Target, a cupin type-2 domain-containing protein from Pseudomonadota: MPGPGETSLAIYDFPPDTVMQNPTDVGQMIEELGGALPGLFECFEPDHPGMHTTPTIDYGILLQGELWLELDNGEQKLIRPGEIVIQRGTRHAWRNKSDQIARALFVMIGMKRD

Starting antibody Fv: VH: QVQLQESGPGLVKPSETLSLTCTVSGGSLTNRLYFWGWIRQPPGKGLEWIGSIFNGEITFYNPSLKSRVTISVDTSKNQFSLKMNSMTAADTAVYYCAREPLQLIMGDGLYFSLYIDYWGQGTLVTVSS VL: QSALTQPPSVSGAPGQRVAISCTGSSANSGSALYVHWYQQLPRTAPKLLIYGGDLRASGVPDRFSGSQSGTSASLVITGLQPEDEADYFCQSFDNSNMAIVFGTGTKVTVL

This is the structural model for those sequences.
Amino acid sequence: MPGPGETSLAIYDFPPDTVMQNPTDVGQMIEELGGALPGLFECFEPDHPGMHTTPTIDYGILLQGELWLELDNGEQKLIRPGEIVIQRGTRHAWRNKSDQIARALFVMIGMKRD
Amino acid sequence: QVQLQESGPGLVKPSETLSLTCTVSGGSLTNRLYFWGWIRQPPGKGLEWIGSIFNGEITFYNPSLKSRVTISVDTSKNQFSLKMNSMTAADTAVYYCAREPLQLIMGDGLYFSLYIDYWGQGTLVTVSS
Amino acid sequence: QSALTQPPSVSGAPGQRVAISCTGSSANSGSALYVHWYQQLPRTAPKLLIYGGDLRASGVPDRFSGSQSGTSASLVITGLQPEDEADYFCQSFDNSNMAIVFGTGTKVTVL
């Protein structure tokens, strides 16, 4: 996680929801890479797959494909390439209901506690 | 752009240690976007991943080779190296060094993948008395 | 080591379409998530063709395409050219073992 006022930039791929994920337990591997990808995987909810909350302001830009943004109340919004989503510490998930890989860029800005 | 060059001996005697070096130009071995790895290919056969190193520190090895393989980095020379102990005729192969972009994947959790965007030219290592 | 399964060979005449399948080991029901593809011309190093299932590497002609379903991946070559005669390898990443896993390889012959 970026510290307060610090930034990070990453590109994530989102396979279709229907693609069988690697069924192996990735928890141990993610912990070993936690020093390389600090803090993000710990923000994912064990009881609601894909749902996460980060202490950041996130600027997300969909580069390819389509994604549905699922919000805390179950509301879902379709995001298309070129559209920008701003998340301010919100609880959310990304869903790929298409049959193509989606790709999005995220700029994350660390928030102060208070 | 990034270039990778293997160097080391082409002939190794049985039971000896192979030592290969990969010189990297156009990129940093501590860039957190990339792993750096070694792959081999016995003549006329398929590709076998040997191991990779991340950020000059974290190593991952093929389980079948792990007991005799060490990968290390010399950041001052921008080089990474392979040592493989107890060589046998079965280890005769072309050895490649590689740059491996880290690909982040999100779905019902967080995952990652590696692929190889740059390969070295390869160096043939023959194990023979 | 588990390997990704590919047909040993495929062939086609110039201008035709060939497809190469890539499936996981039998122990894992054959699923292949995020498959990458390499071309190896005779006596040369492998070269990245497709990454992330369907993204073409820089300089790769449009006649090469990748696709991925929930059970397998494919490399498709349309408009087959004599220079496409090569070995093709798929590759995935095993997150549980932190291991790069290659396919068994497919020789493409142009008739």

Numbering is sequential along each chain. All structures and binding outcomes described here were computed, not measured.

The site comprised a target strand bearing Tyr12, Asp13 and Phe14, the loop following it, a nonpolar stretch including Leu33, Leu40 and Phe41, and a flank around Ile101. In the starting model, CDR-H3 lay along the strand, with heavy-chain Leu104 and Met106 forming backbone hydrogen bonds to target Asp13. Each trial was compared with the template, meaning the best design up to that point.

## Trial 1: heavy-chain Q103N

Gln103 in CDR-H3 hydrogen-bonded to target Asp13 and packed against it. Q103N was expected to leave binding as it was, and was not retained. The shorter amide lost the packing but kept the hydrogen bond, which apparently sufficed. Heavy-chain Arg32 also lost its contacts with target Gly35 and Ala36.

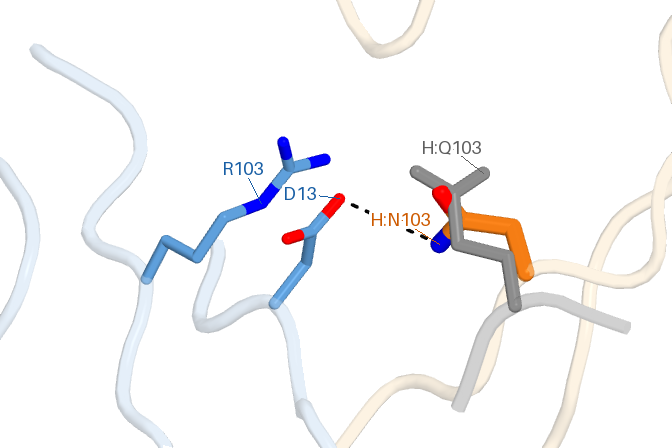
Heavy-chain Q103N beside target Asp13 and Arg103, with the old side chain gray, the new one orange and target residues blue. In every panel, a dashed line is a polar contact in that particular model; the discussion ignores those that don't recur across predictions.

## Trial 2: heavy-chain F60R/G107F

Phe60 in CDR-H2 packed on target Leu33, while Gly107 in CDR-H3 grazed target Gly50. Relative to the template, the pair reduced predicted binding and was dropped. Phe107 reached target Pro15, Asp17, Val19 and Gln21, but Arg60 left Leu33 and only brushed target Met29. Lost nonpolar packing or a less flexible loop could explain the result; neither substitution was tested alone.

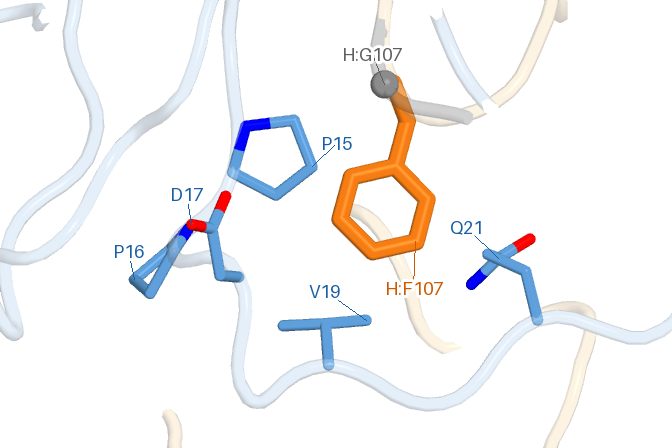
Heavy-chain G107F with target Pro15, Pro16, Asp17, Val19 and Gln21.

## Trial 3: light-chain N95R

Asn95 in CDR-L3 rested against target Val26. In the model, N95R seemed to hurt binding, so the template stood. Arginine lost that contact and scarcely reached target Met29, suggesting that a long, charged side chain suited this nonpolar spot poorly.

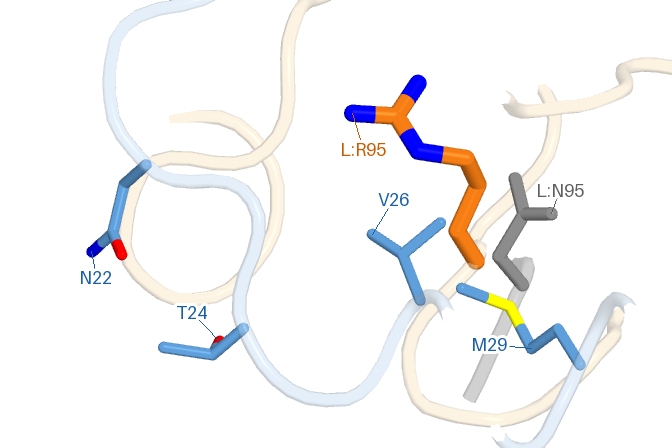
Light-chain N95R with target Asn22, Thr24, Val26 and Met29.

## Trial 4: light-chain G52D

Gly52 in CDR-L2 lightly touched target Ile101. Predicted binding by the G52D variant trailed that of the template, and it was set aside. The complex could not be modelled reliably, though a carboxylate beside isoleucine may have been costly to strip of water.

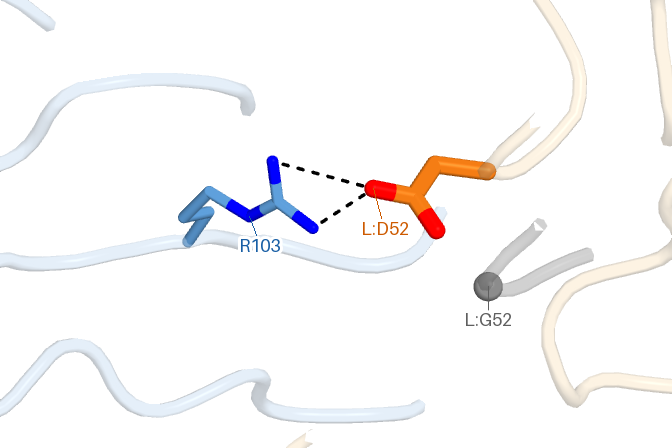
Light-chain G52D with target Arg103.

## Trial 5: heavy-chain Y111N

Tyr111 in CDR-H3 packed against target Val26. With Y111N, computed binding came out far weaker than for the template, and tyrosine was kept. No dependable pose emerged. A small amide probably could not replace the broad surface of the aromatic ring.

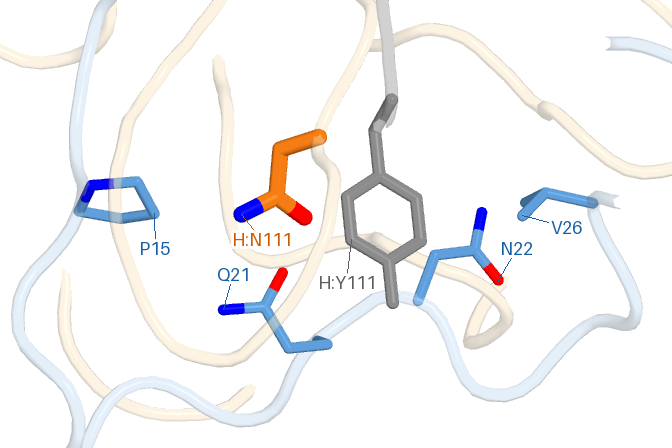
Heavy-chain Y111N, laid onto the earlier design's pose, with target Pro15, Gln21, Asn22 and Val26.

## Trial 6: heavy-chain L110R

Leu110 in CDR-H3 sat among target Tyr12, Leu40 and Phe41. L110R was expected to weaken binding greatly and was discarded. The antibody's placement became uncertain, plausibly because this hydrophobic cluster offered no partner for a buried positive charge.

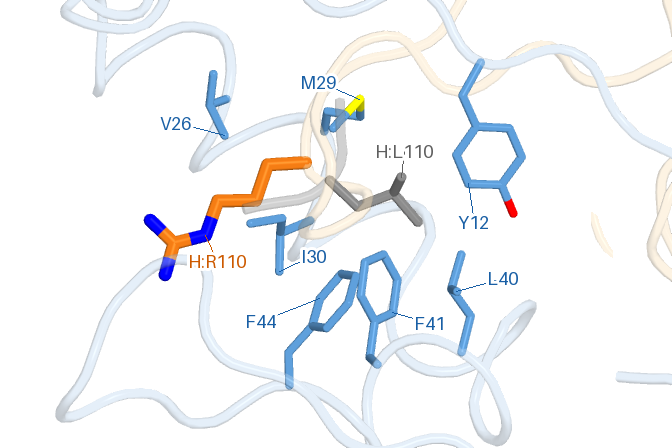
Heavy-chain L110R with target Tyr12, Val26, Met29, Ile30, Leu40, Phe41 and Phe44.

## Trial 7: heavy-chain Y111E

This substitution put an acid in place of the tyrosine lying on target Val26. Its predicted effect was a large reduction in binding, leaving the template unchanged. Again the pose was unresolved. Together with Y111N, this suggested that the position depended on its ring, which neither a neutral nor a charged polar group replaced.

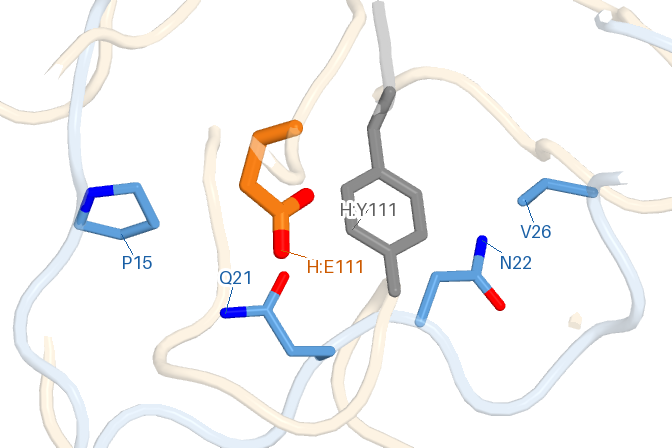
Heavy-chain Y111E, laid onto the earlier design's pose, with target Pro15, Gln21, Asn22 and Val26.

## Trial 8: light-chain G53F

Gly53 in CDR-L2 made only glancing contact with target Ile101. G53F seemed to help modelled binding, and the variant became the template. The ring packed on target Pro16 and Ile101, probably covering nonpolar surface that glycine had left exposed. Light-chain Leu55 also gained packing on Ile101, as did heavy-chain Leu102 on target Leu37.

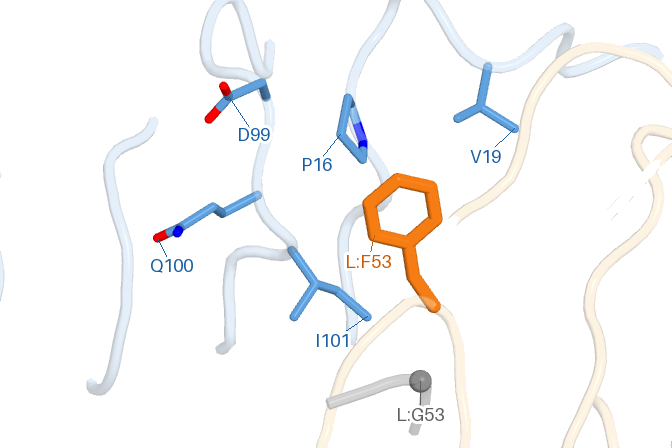
Light-chain G53F with target Pro16, Val19, Asp99, Gln100 and Ile101.

## Trial 9: heavy-chain G109S

Gly109 in CDR-H3 skimmed target Phe44. Predicted binding by the G109S variant resembled that of the template, which remained in place. Serine brushed target Gln21, Phe41 and Phe44, while heavy-chain Leu110 lost its packing on Phe44. The small side chain appeared to fit without adding much.

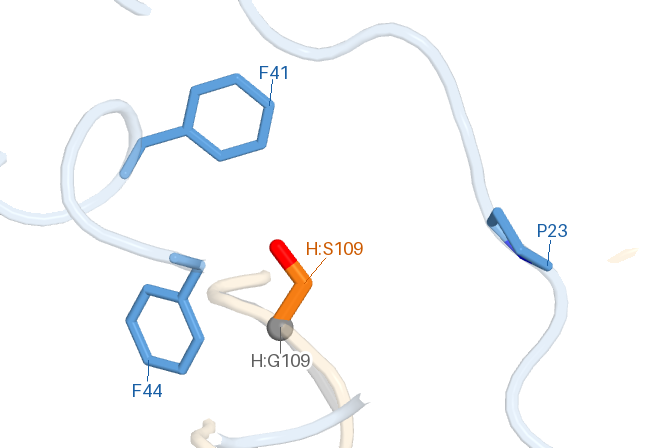
Heavy-chain G109S with target Pro23, Phe41 and Phe44.

## Trial 10: heavy-chain G109S/light-chain D54M

G109S, at the glycine near target Phe44, was combined with a substitution of Asp54 in CDR-L2, which just reached target Gln100 and Ile101. Computed binding came out stronger than for the template, and both were carried forward. Met54 packed on Gln100 and Ile101, whereas Ser109 made only faint contacts. Because G109S alone had been neutral, the gain likely came from exchanging a charge for a flexible, nonpolar side chain beside Ile101.

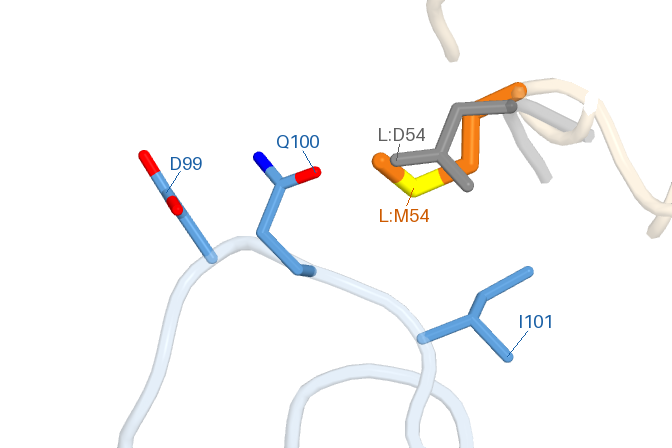
Light-chain D54M with target Asp99, Gln100 and Ile101.

## Trial 11: light-chain L55N

Leu55 in CDR-L2 packed on target Ile101. L55N was expected to weaken binding and was not adopted. Asparagine left Ile101 and only grazed target Gln64 and Arg103, apparently giving up a hydrophobic contact without gaining a hydrogen bond.

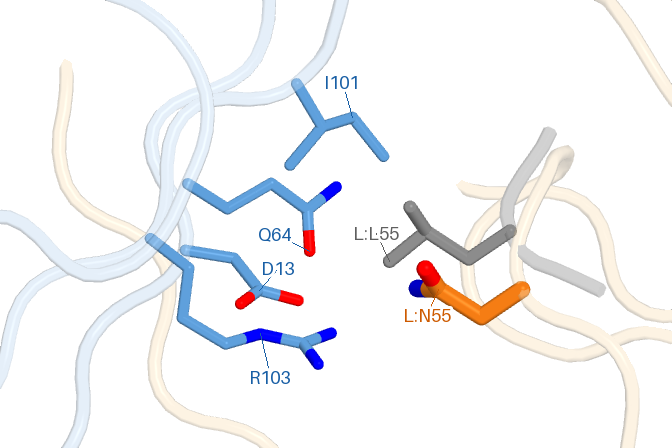
Light-chain L55N with target Asp13, Gln64, Ile101 and Arg103.

## Trial 12: heavy-chain F35M/light-chain G52I

Phe35 in CDR-H1 lay against target Leu33, and Gly52 in CDR-L2 was at the edge of target Ile101. The pair reduced predicted binding relative to the template and was dropped. Met35 held no stable contact, while Ile52 packed on target Asp13 and Ile101. Heavy-chain Tyr111 gained a hydrogen bond to target Asn22. Either losing the ring or crowding position 52 may have outweighed the new contacts.

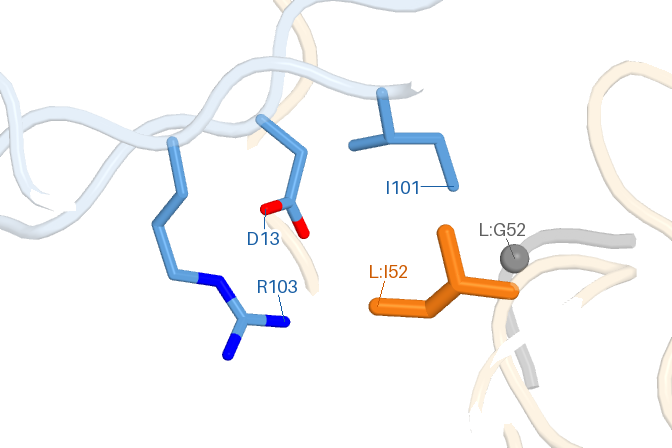
Light-chain G52I with target Asp13, Ile101 and Arg103.

## Trial 13: heavy-chain G107R/L110F

In CDR-H3, Gly107 lightly touched target Phe44 and Gly50, and Leu110 packed among target Tyr12, Leu40, Phe41 and Phe44. The pair seemed to hurt modelled binding severely, so both original residues stayed. No trustworthy pose was obtained. Phenylalanine may have overfilled the cluster, or the loop may have needed its glycine; the effects could not be separated.

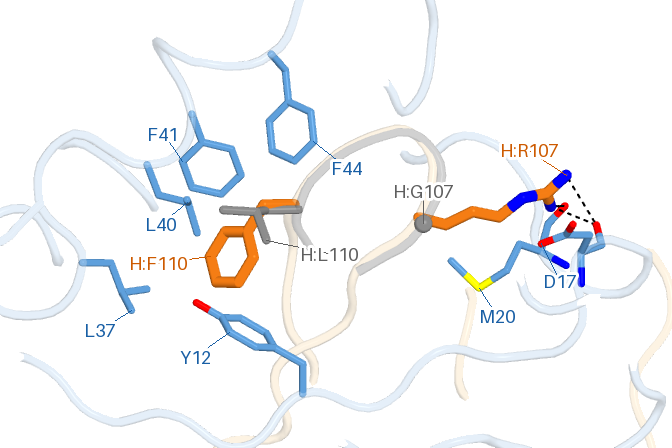
Heavy-chain G107R/L110F with target Tyr12, Asp17, Met20, Leu37, Leu40, Phe41 and Phe44.

## Trial 14: heavy-chain Q103Y

Gln103 in CDR-H3 still hydrogen-bonded to target Asp13. Predicted binding by the Q103Y variant resembled that of the template, and glutamine was kept. Tyrosine preserved the hydrogen bond and added packing on Asp13. As with Q103N, side-chain size seemed to matter little while that bond remained.

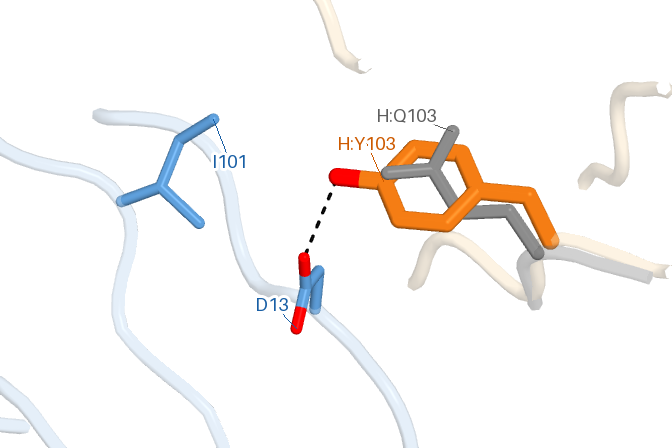
Heavy-chain Q103Y with target Asp13 and Ile101.

## Trial 15: light-chain N95G

Asn95 in CDR-L3 now only brushed target Asp25 and Met29. With N95G, computed binding came out stronger than for the template, and the substitution was retained. Glycine itself hardly touched target Val26. However, heavy-chain Tyr111 and Phe112 gained packing on target Gln21 and Val26, respectively, and light-chain Thr71 on target Met20, although heavy-chain Phe60 left target Glu32. Removing the side chain may have let neighboring residues settle closer, consistent with the poorer prediction for arginine here.

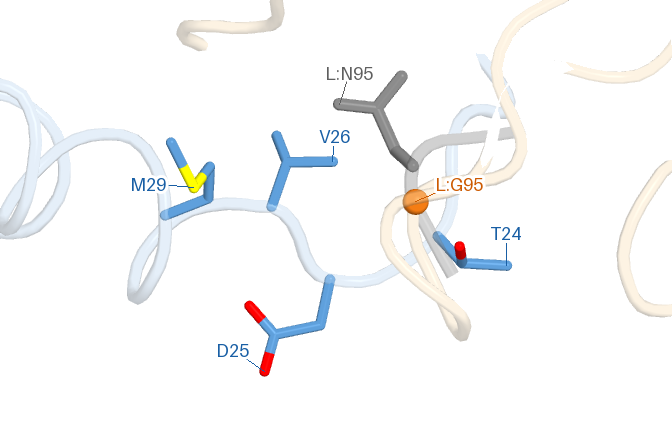
Light-chain N95G with target Thr24, Asp25, Val26 and Met29.

## Final design and preferences of the target

The best design carried heavy-chain G109S and light-chain G53F/D54M/N95G. Its predicted binding far exceeded that of the starting antibody, and its interface was modelled with confidence.

Final sequence: VH: QVQLQESGPGLVKPSETLSLTCTVSGGSLTNRLYFWGWIRQPPGKGLEWIGSIFNGEITFYNPSLKSRVTISVDTSKNQFSLKMNSMTAADTAVYYCAREPLQLIMGDSLYFSLYIDYWGQGTLVTVSS VL: QSALTQPPSVSGAPGQRVAISCTGSSANSGSALYVHWYQQLPRTAPKLLIYGFMLRASGVPDRFSGSQSGTSASLVITGLQPEDEADYFCQSFDGSNMAIVFGTGTKVTVL

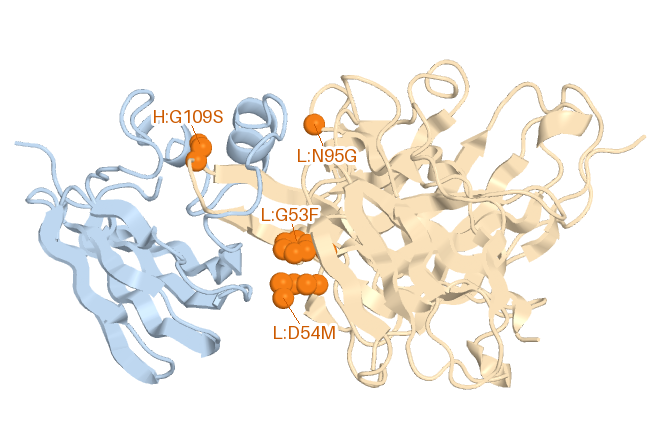
The final complex, with the target pale blue, the binder pale orange and side chains that differ from the start as orange spheres.

The predictions favored a largely nonpolar interface anchored by CDR-H3. Heavy-chain Leu104 and Met106, never varied, packed on target Tyr12 and paired with the Asp13 backbone. Leucine was preferred at heavy-chain 110, among target Tyr12, Leu40, Phe41 and Phe44, and tyrosine at 111, finally against target Gln21 and Pro23. Heavy-chain 103 accepted any of the three hydrogen-bond donors examined beside target Asp13, and 109 accepted glycine or serine.

On the light chain, the predictions favored hydrophobic side chains at 53, 54 and 55 around target Ile101, and glycine at 95. They disfavored arginine at heavy-chain 110 or light-chain 95, aspartate at light-chain 52, and polar replacements for heavy-chain Tyr111 or light-chain Leu55. Paired substitutions that removed heavy-chain Phe35, Phe60 or Gly107 also fared worse, although no single residue could be held responsible.